Student: The target is a cytochrome c domain-containing protein from Campylobacterales, possibly just one domain of it, and the binder is a nanobody.

Target: MRTFYATVALTLLTASSMLNAATYKGQKIYIETCKECHGGGQALAASKKQRIWAKMMDNQGEKLAQIHLNSKKADASWPYFNSKTYTKNAKHLEDFLVEYAADSGNVPACN

Starting nanobody: QVQLQESGGGLVQAGGSLRLSCAASGNISSINSMGWYRQAPGKERELVASITRSGFTLYADSVKGRFTISRDNAKNTVYLQMNSLKPEDTAVYYCAALLKGYLFIPRGVSEEDLYWGQGTQVTVSS

Here is the predicted structure of the unmutated complex.
């Protein structure tokens, strides 16, 4: 039973080393552009499976943009989804959402 | 460079239907989105509907449920089926195509990255 403490400490170290520059950039984009309306990004990412996020973000995030641009309630977001900034950053946002998806095995942080 | 050729405008009674067509030619491989704007007398030009190469659509709230945009990628042509027409739909309708890194034609007019057709008059009599 006491040997579990050593394995838990090792798994915490390996979990923190699993973060990479691609997911960090996507999380930063989420915080700057999405969090005000959607709250914590890792928790939102955990609401869908990896395949669902990947499909939504296909073709430079086309489906995600369509959902927002077709919603009057999301009209504050329309300048963003009509911008080249969105299409340039869509892959980074996808990397973050997929990394913390429901079936990723990652536990959402409180943020 | 891209050329847009519009057809299908005209006069129709309220409650009637028209179908607009817009054929694209030239450097069409760079086009992602095509769509329709309209401009009524004394008003600013507004987005009516747009469609991406993949078939995803946007509609203005005023036309949802009445207008349908579709696209034939083999013919490089976009269509606007306009049903249940109202006098308020009277306008010059412009085809537009988007060249650069945008996904959808902007809801406001963005002339920098758009090609425009010549416009076709749609008049709906009451």
């Amino acid at each position: 039973m006491r040997t579990f403490y050593a394995t838990v400490a090792l798994t915490l170290l390996t979990a923190s080393s699993m973060l990479n520059a691609a997911t960090y950039k996507g999380q930063k984009i989420y915080i700057e552009t999405c969090k005000e309306c959607h709250g914590g990004g890792q928790a939102l990412a955990a609401s869908k499976k990896q395949r669902i996020w990947a499909k939504m973000m296909d073709n430079q995030g086309e489906k995600l943009a369509q959902i927002h641009l077709n919603s009057k309630k999301a009209d504050a977001s329309w300048p963003y989804f009509n911008s080249k900034t969105y299409t340039k950053n869509a892959k980074h946002l996808e990397d973050f959402l997929v990394e913390y998806a429901a079936d990723s095995g990652n536990v959402p942080a409180c943020n | 460079q891209v050329q847009l050729q519009e057809s299908g405008g005209g006069l129709v009674q309220a409650g009637g239907s028209l179908r607009l067509s817009c054929a694209a030619s030239g450097n069409i491989s760079s086009i992602n989105s095509m769509g329709w704007y309209r401009q009524a007398p004394g008003k600013e030009r507004e987005l009516v509907a747009s469609i991406t190469r993949s078939g995803f659509t946007l509609y203005a709230d005023s036309v949802k449920g009445r207008f349908t945009i579709s696209r034939d990628n083999a013919k490089n042509t976009v269509y606007l089926q306009m049903n249940s027409l109202k006098p308020e739909d009277t306008a010059v309708y412009y085809c537009a195509a988007l060249l650069k890194g945008y996904l959808f034609i902007p809801r406001g007019v963005s002339e920098e990255d758009l090609y425009w057709g010549q416009g076709t008059q749609v008049t709906v009599s009451s």

Where is the site?

Tutor: It is a mostly helical surface with adjoining loops, between the target's Asn59 and Thr87, facing the nanobody's CDR2 and CDR3 loops. Numbering is sequential along each chain, not by an antibody scheme. All structures and effects on binding here are computed predictions, not measurements. Each trial edits the template, meaning the best nanobody so far.

Student: The first trial changes Phe56 to Tyr, Leu58 to Thr, Gly101 to Ala and Leu103 to Phe. How does it fare?

Tutor: It ranks worse. In the template, Phe56 and Leu58 of CDR2 lie against the target's helix, while in CDR3 Gly101 makes a backbone hydrogen bond to the target's Thr87, which Leu103 also touches. The variant has no reliable placement, and no single edit can be blamed.

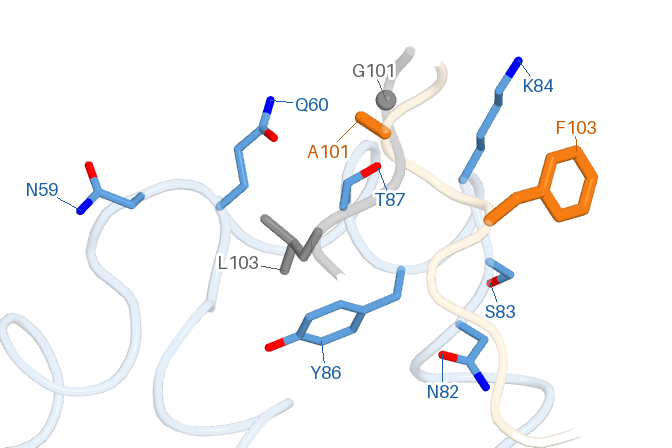
Leu103 to Phe and Gly101 to Ala, overlaid on the template's pose near the target's Gln60, Tyr86 and Thr87, with old side chains gray, new ones orange and target residues blue. These views use one predicted model apiece and draw its polar contacts as dashes; a bond that most other predictions lack is treated as absent in the text.

Student: What about Arg53 to Ser in CDR2?

Tutor: It ranks about the same, so the template stays. Neither side chain keeps a steady contact with the target, which probably explains why the positive charge is dispensable.

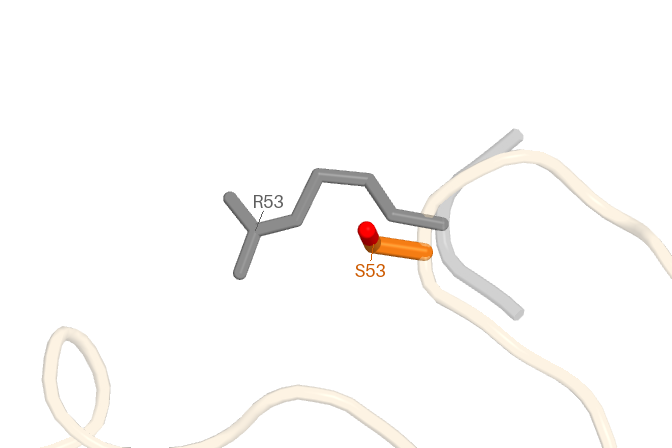
Arg53 to Ser, with no target residue close enough to draw.

Student: And Pro106 to Gln in CDR3?

Tutor: That is expected to be a weaker binder. Proline only grazes the target's Asn82, yet with glutamine the pose becomes uncertain. So light a contact hardly explains this; proline's ring restricts the backbone and may help shape the loop.

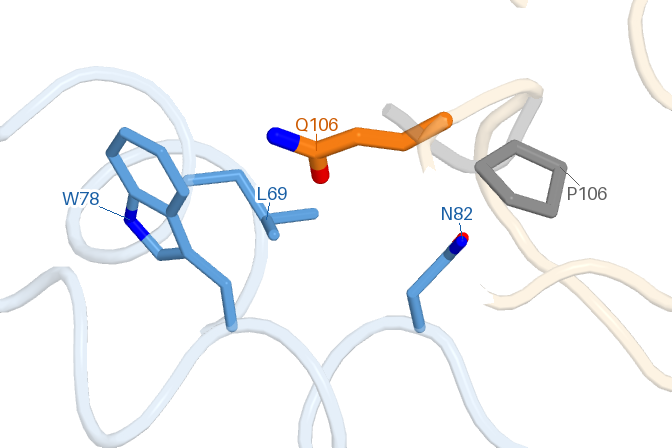
Pro106 to Gln near the target's Leu69, Trp78 and Asn82.

Student: Suppose we change Phe56 to Ser, Gly101 to Gln, Leu103 to Asn and Phe104 to Thr.

Tutor: The variant ranks worse. The template's Phe104 rests on the target's Glu62, Ala65, Gln66 and Leu69, and the variant finds no dependable pose. Making these hydrophobic side chains polar plausibly costs packing, though replacing the flexible glycine could matter too.

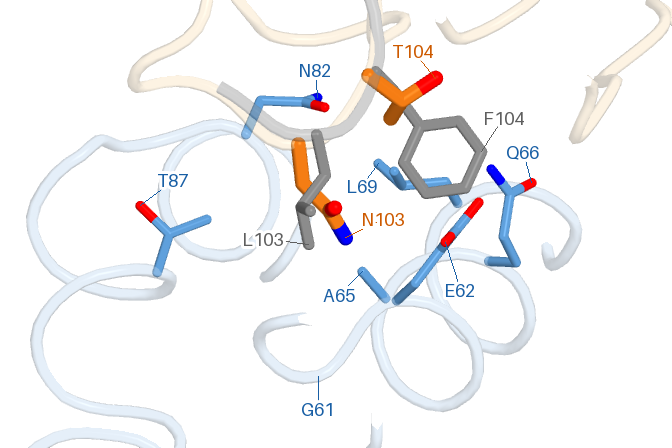
Leu103 to Asn and Phe104 to Thr near the target's Glu62, Ala65, Leu69 and Thr87.

Student: How about Thr52 to Lys, Phe56 to Glu, Thr57 to Ser and Tyr102 to Trp?

Tutor: We would expect a weaker binder. Originally, Thr52 hydrogen bonds to the target's Glu62, Thr57's backbone bonds to its Gln66 and Asn70, and Tyr102 lies along its Asn82, Ser83 and Lys84. Afterwards, the placement is unclear. The new glutamate might repel the target's Glu62, but that edit isn't isolated.

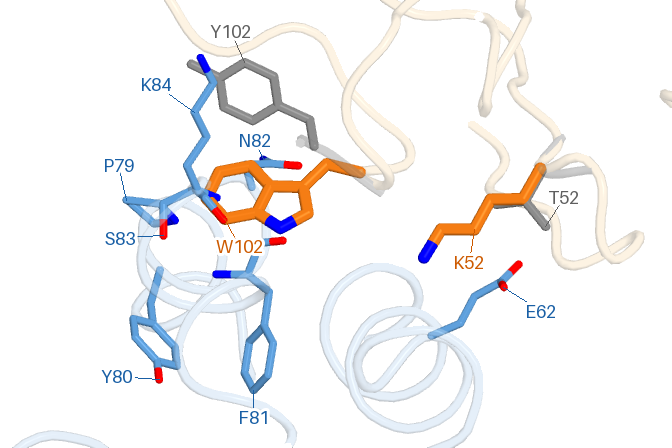
Tyr102 to Trp and Thr52 to Lys, overlaid on the template's pose near the target's Glu62, Asn82 and Lys84.

Student: What does Phe56 to Leu do alone?

Tutor: It ranks far better and becomes the template. Leucine packs against the same target residues as phenylalanine: Glu62, Lys63 and Gln66. The contacts therefore don't explain the gain. These polar residues have nonpolar carbon stems, and a smaller, branched side chain may fit them more comfortably than a flat ring.

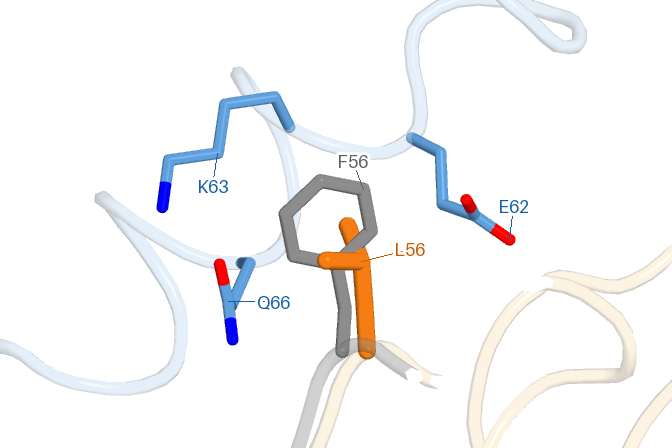
Phe56 to Leu beside the target's Glu62, Lys63 and Gln66.

Student: With Leu56 in place, what about Thr57 to Asp?

Tutor: The ranking is essentially unchanged, and threonine stays. Aspartate retains the backbone hydrogen bond to the target's Gln66 and adds a side-chain bond to it. Exposed polar groups already bond with water, which may be why this brings no predicted benefit.

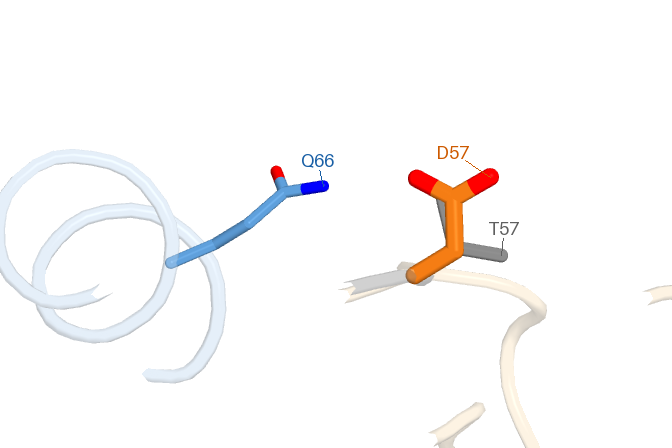
Thr57 to Asp beside the target's Gln66.

Student: And Ser54 to Arg in CDR2?

Tutor: This one ranks worse. Serine hydrogen bonds to the target's Glu62, whereas arginine bonds to and leans on its Asn59 instead. Despite the attractive charge, arginine seems too long to take over serine's role.

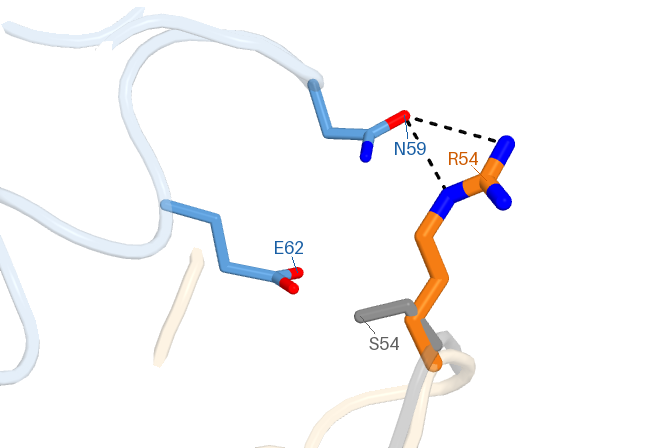
Ser54 to Arg near the target's Asn59 and Glu62.

Student: What happens with Phe104 to Leu?

Tutor: It is expected to be a much weaker binder. The ring covers the target's Glu62, Ala65, Gln66 and Leu69, but leucine loses that patch and only brushes its Asn82. Being hydrophobic appears insufficient here; the ring's breadth and reach probably matter.

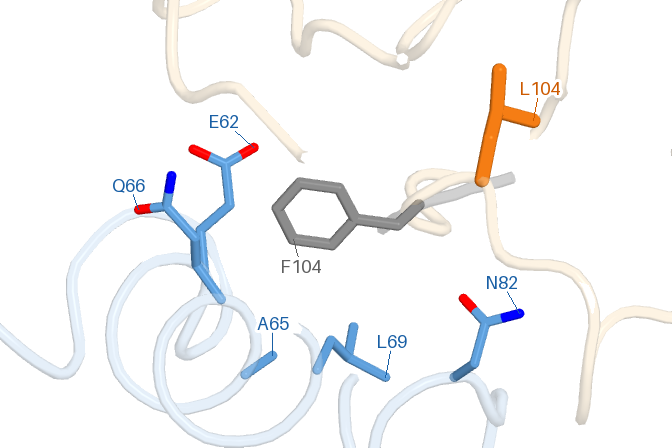
Phe104 to Leu with the target's Glu62, Ala65, Gln66, Leu69 and Asn82.

Student: And Leu56 to Ser?

Tutor: That ranks far worse. Serine still touches the target's Glu62 and gains a hydrogen bond to it, but loses contact with its Lys63 and Gln66. Nonpolar coverage of these side chains seems worth more than the new bond.

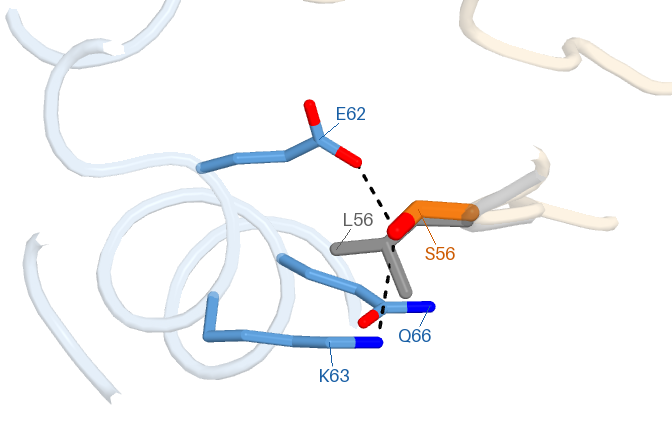
Leu56 to Ser beside the target's Glu62, Lys63 and Gln66.

Student: What about Phe104 to Gly?

Tutor: A much weaker binder is expected, with no trustworthy pose. Glycine has no side chain to cover the target's Ala65 and Leu69, and it may loosen the loop. Together with the leucine result, this suggests the ring is an anchor.

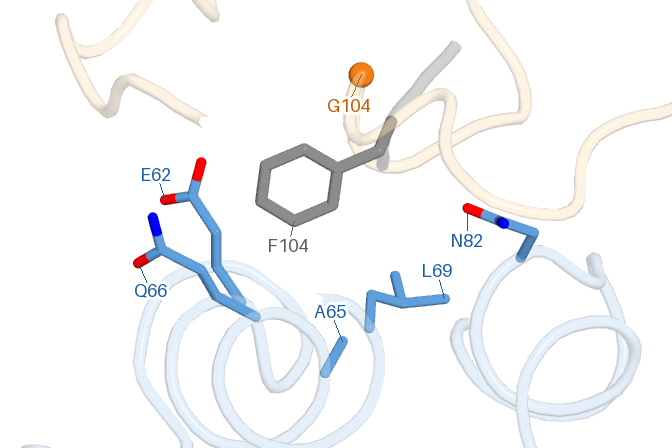
Phe104 to Gly near the target's Glu62, Ala65, Gln66, Leu69 and Asn82.

Student: Take Leu56 to Phe, Leu58 to Phe, Leu103 to Val and Phe104 to Tyr together.

Tutor: The combination ranks far worse. The template's Leu58 touches the target's Leu69 and Asn70, and Leu103 its Tyr86 and Thr87, but the variant cannot be placed with confidence. Restoring Phe56 undoes an earlier gain and probably contributes, so we can't tell whether the other edits would be tolerated alone.

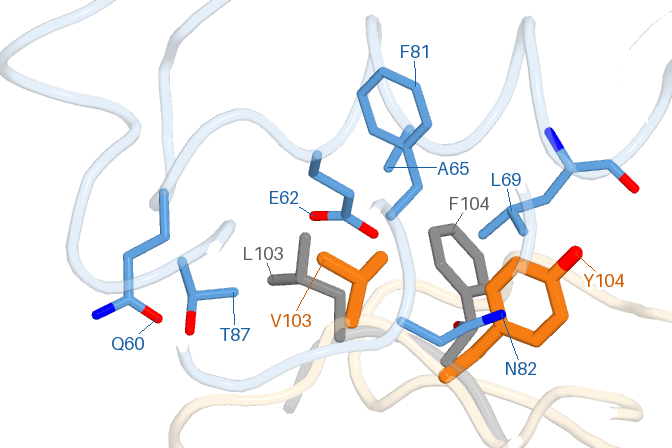
Leu103 to Val and Phe104 to Tyr near the target's Glu62, Ala65, Leu69 and Thr87.

Student: How does Tyr102 to Asn fare?

Tutor: It ranks worse. Tyrosine lies across the target's Asn82, Ser83 and Lys84, while asparagine offers only a hydrogen bond to the backbone of that Asn82. A broad ring apparently suits this stretch better than a small polar group.

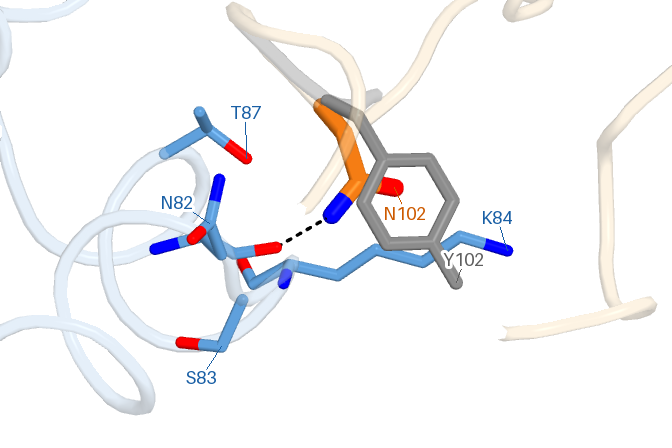
Tyr102 to Asn near the target's Asn82, Ser83 and Lys84.

Student: And Arg107 to Gly in CDR3?

Tutor: It is expected to be a far weaker binder. Arginine hydrogen bonds to the backbone of the target's Leu69 and rests against its Trp78, the sort of aromatic ring that suits arginine's flat, charged tip. Glycine can supply neither side-chain interaction, which likely explains why the pose becomes unreliable.

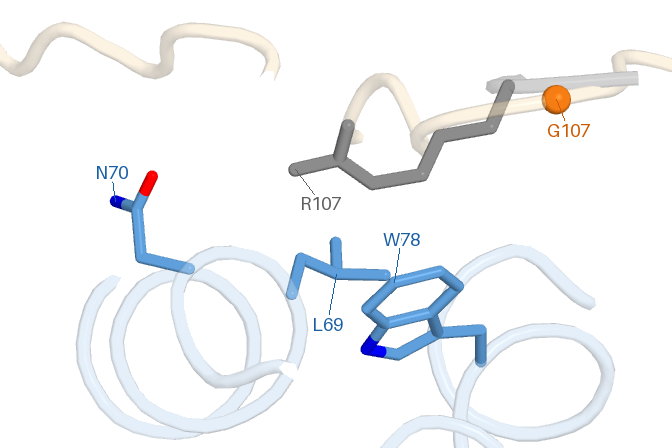
Arg107 to Gly near the target's Leu69, Asn70 and Trp78.

Student: What about Thr52 to Ser, Leu58 to Ile, Tyr59 to Trp and Glu111 to Asp?

Tutor: This set ranks better and is carried forward as the template. Ser52 keeps threonine's hydrogen bond and packing with the target's Glu62. Ile58 adds the target's Gln66 to the contacts with Leu69 and Asn70. Where Tyr59 only grazed that Asn70, Trp59 bonds to it through the backbone, and Thr57 regains its own backbone bond there. Position 111 has no steady contact either way. CDR2 may sit more snugly along the helix, but no single edit earns the credit.

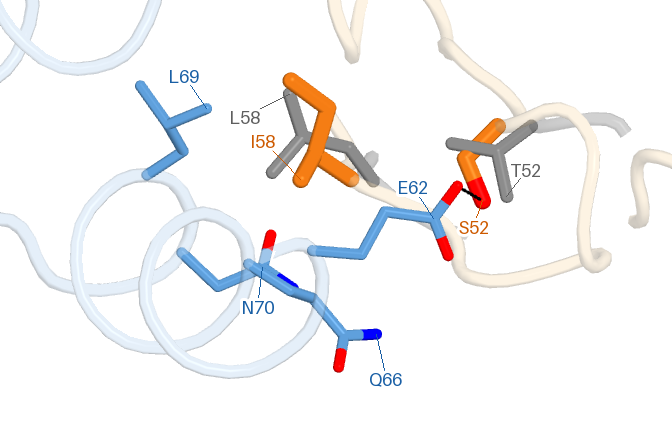
Leu58 to Ile and Thr52 to Ser beside the target's Glu62, Gln66, Leu69 and Asn70.

Student: And Leu103 to Trp?

Tutor: It ranks about level, so leucine stays. Leucine here touches the target's Gln60, Glu62, Tyr86 and Thr87. Tryptophan gives up Tyr86, reaches Asn59, and hydrogen bonds to the target's backbone at Asn59 and Gln60. Nearby CDR3 residues gain contacts with the target's Asn82, while Ser52 loses its packing on Glu62. There seems to be room for a larger side chain, without a net advantage.

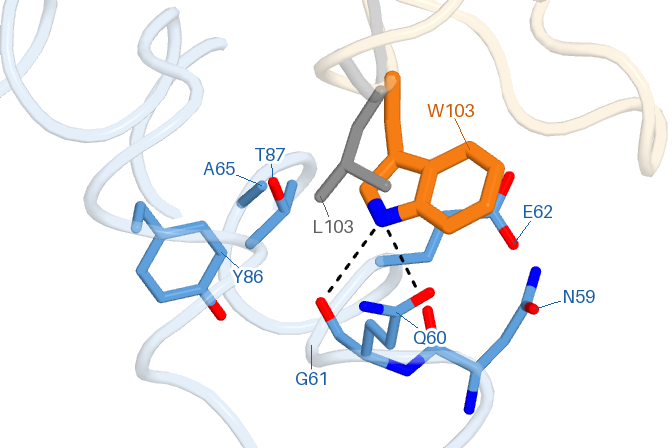
Leu103 to Trp near the target's Asn59, Gln60, Glu62, Tyr86 and Thr87.

Student: What about Ile105 to His in CDR3?

Tutor: It is expected to be a stronger binder and becomes the template. Both side chains only skim the target's Asn82, so direct contact doesn't explain it. The neighboring Phe104 gains a backbone hydrogen bond to that Asn82, while Ser52 and Leu103 stop packing against the target's Glu62. Histidine may adjust the loop, but the bond also appears with Trp103, where the ranking holds level, so it is unlikely to be the whole reason.

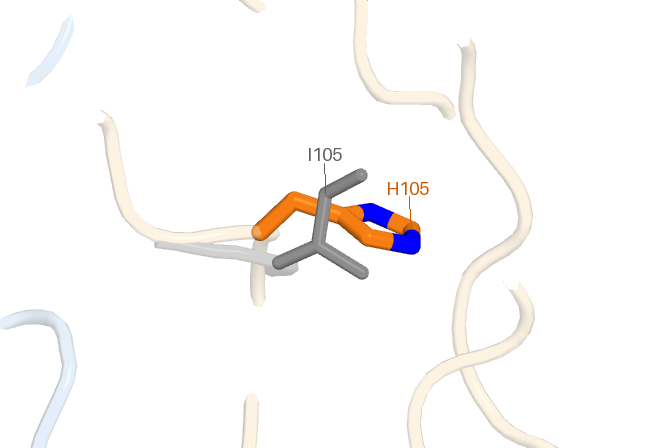
Ile105 to His, with no target residue close enough to draw.

Student: Which design is best overall?

Tutor: This last one, which ranks far better than the start and has a confidently predicted interface. It carries Thr52 to Ser, Phe56 to Leu, Leu58 to Ile, Tyr59 to Trp, Ile105 to His and Glu111 to Asp.

Final nanobody: QVQLQESGGGLVQAGGSLRLSCAASGNISSINSMGWYRQAPGKERELVASISRSGLTIWADSVKGRFTISRDNAKNTVYLQMNSLKPEDTAVYYCAALLKGYLFHPRGVSDEDLYWGQGTQVTVSS

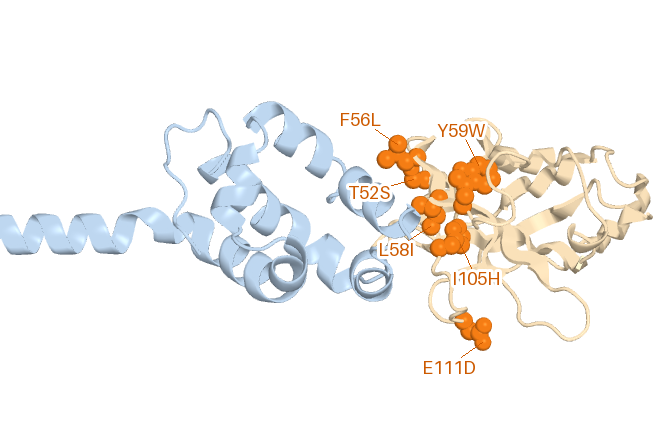
The final complex, with the target pale blue, the binder pale orange and side chains that differ from the start as orange spheres.

Student: So what does this target want from a binder?

Tutor: The predictions favor nonpolar coverage of its helix from Glu62 to Leu69, with the binder's Leu56 over the long polar side chains, Phe104 over Ala65 and Leu69, and Ile58 alongside. Around that, they favor small hydroxyl residues at binder positions 52 and 54 for the target's Glu62, and CDR2 backbone bonds to its Gln66 and Asn70.

In CDR3, they favor Tyr102 against the target's Ser83 and Lys84, leucine or tryptophan at 103 by its Thr87, and Arg107 against its Trp78, with His105 and Pro106 perhaps shaping the loop. They argue against shrinking binder positions 102, 104 or 107, placing arginine at 54, or trading broad packing for a lone hydrogen bond.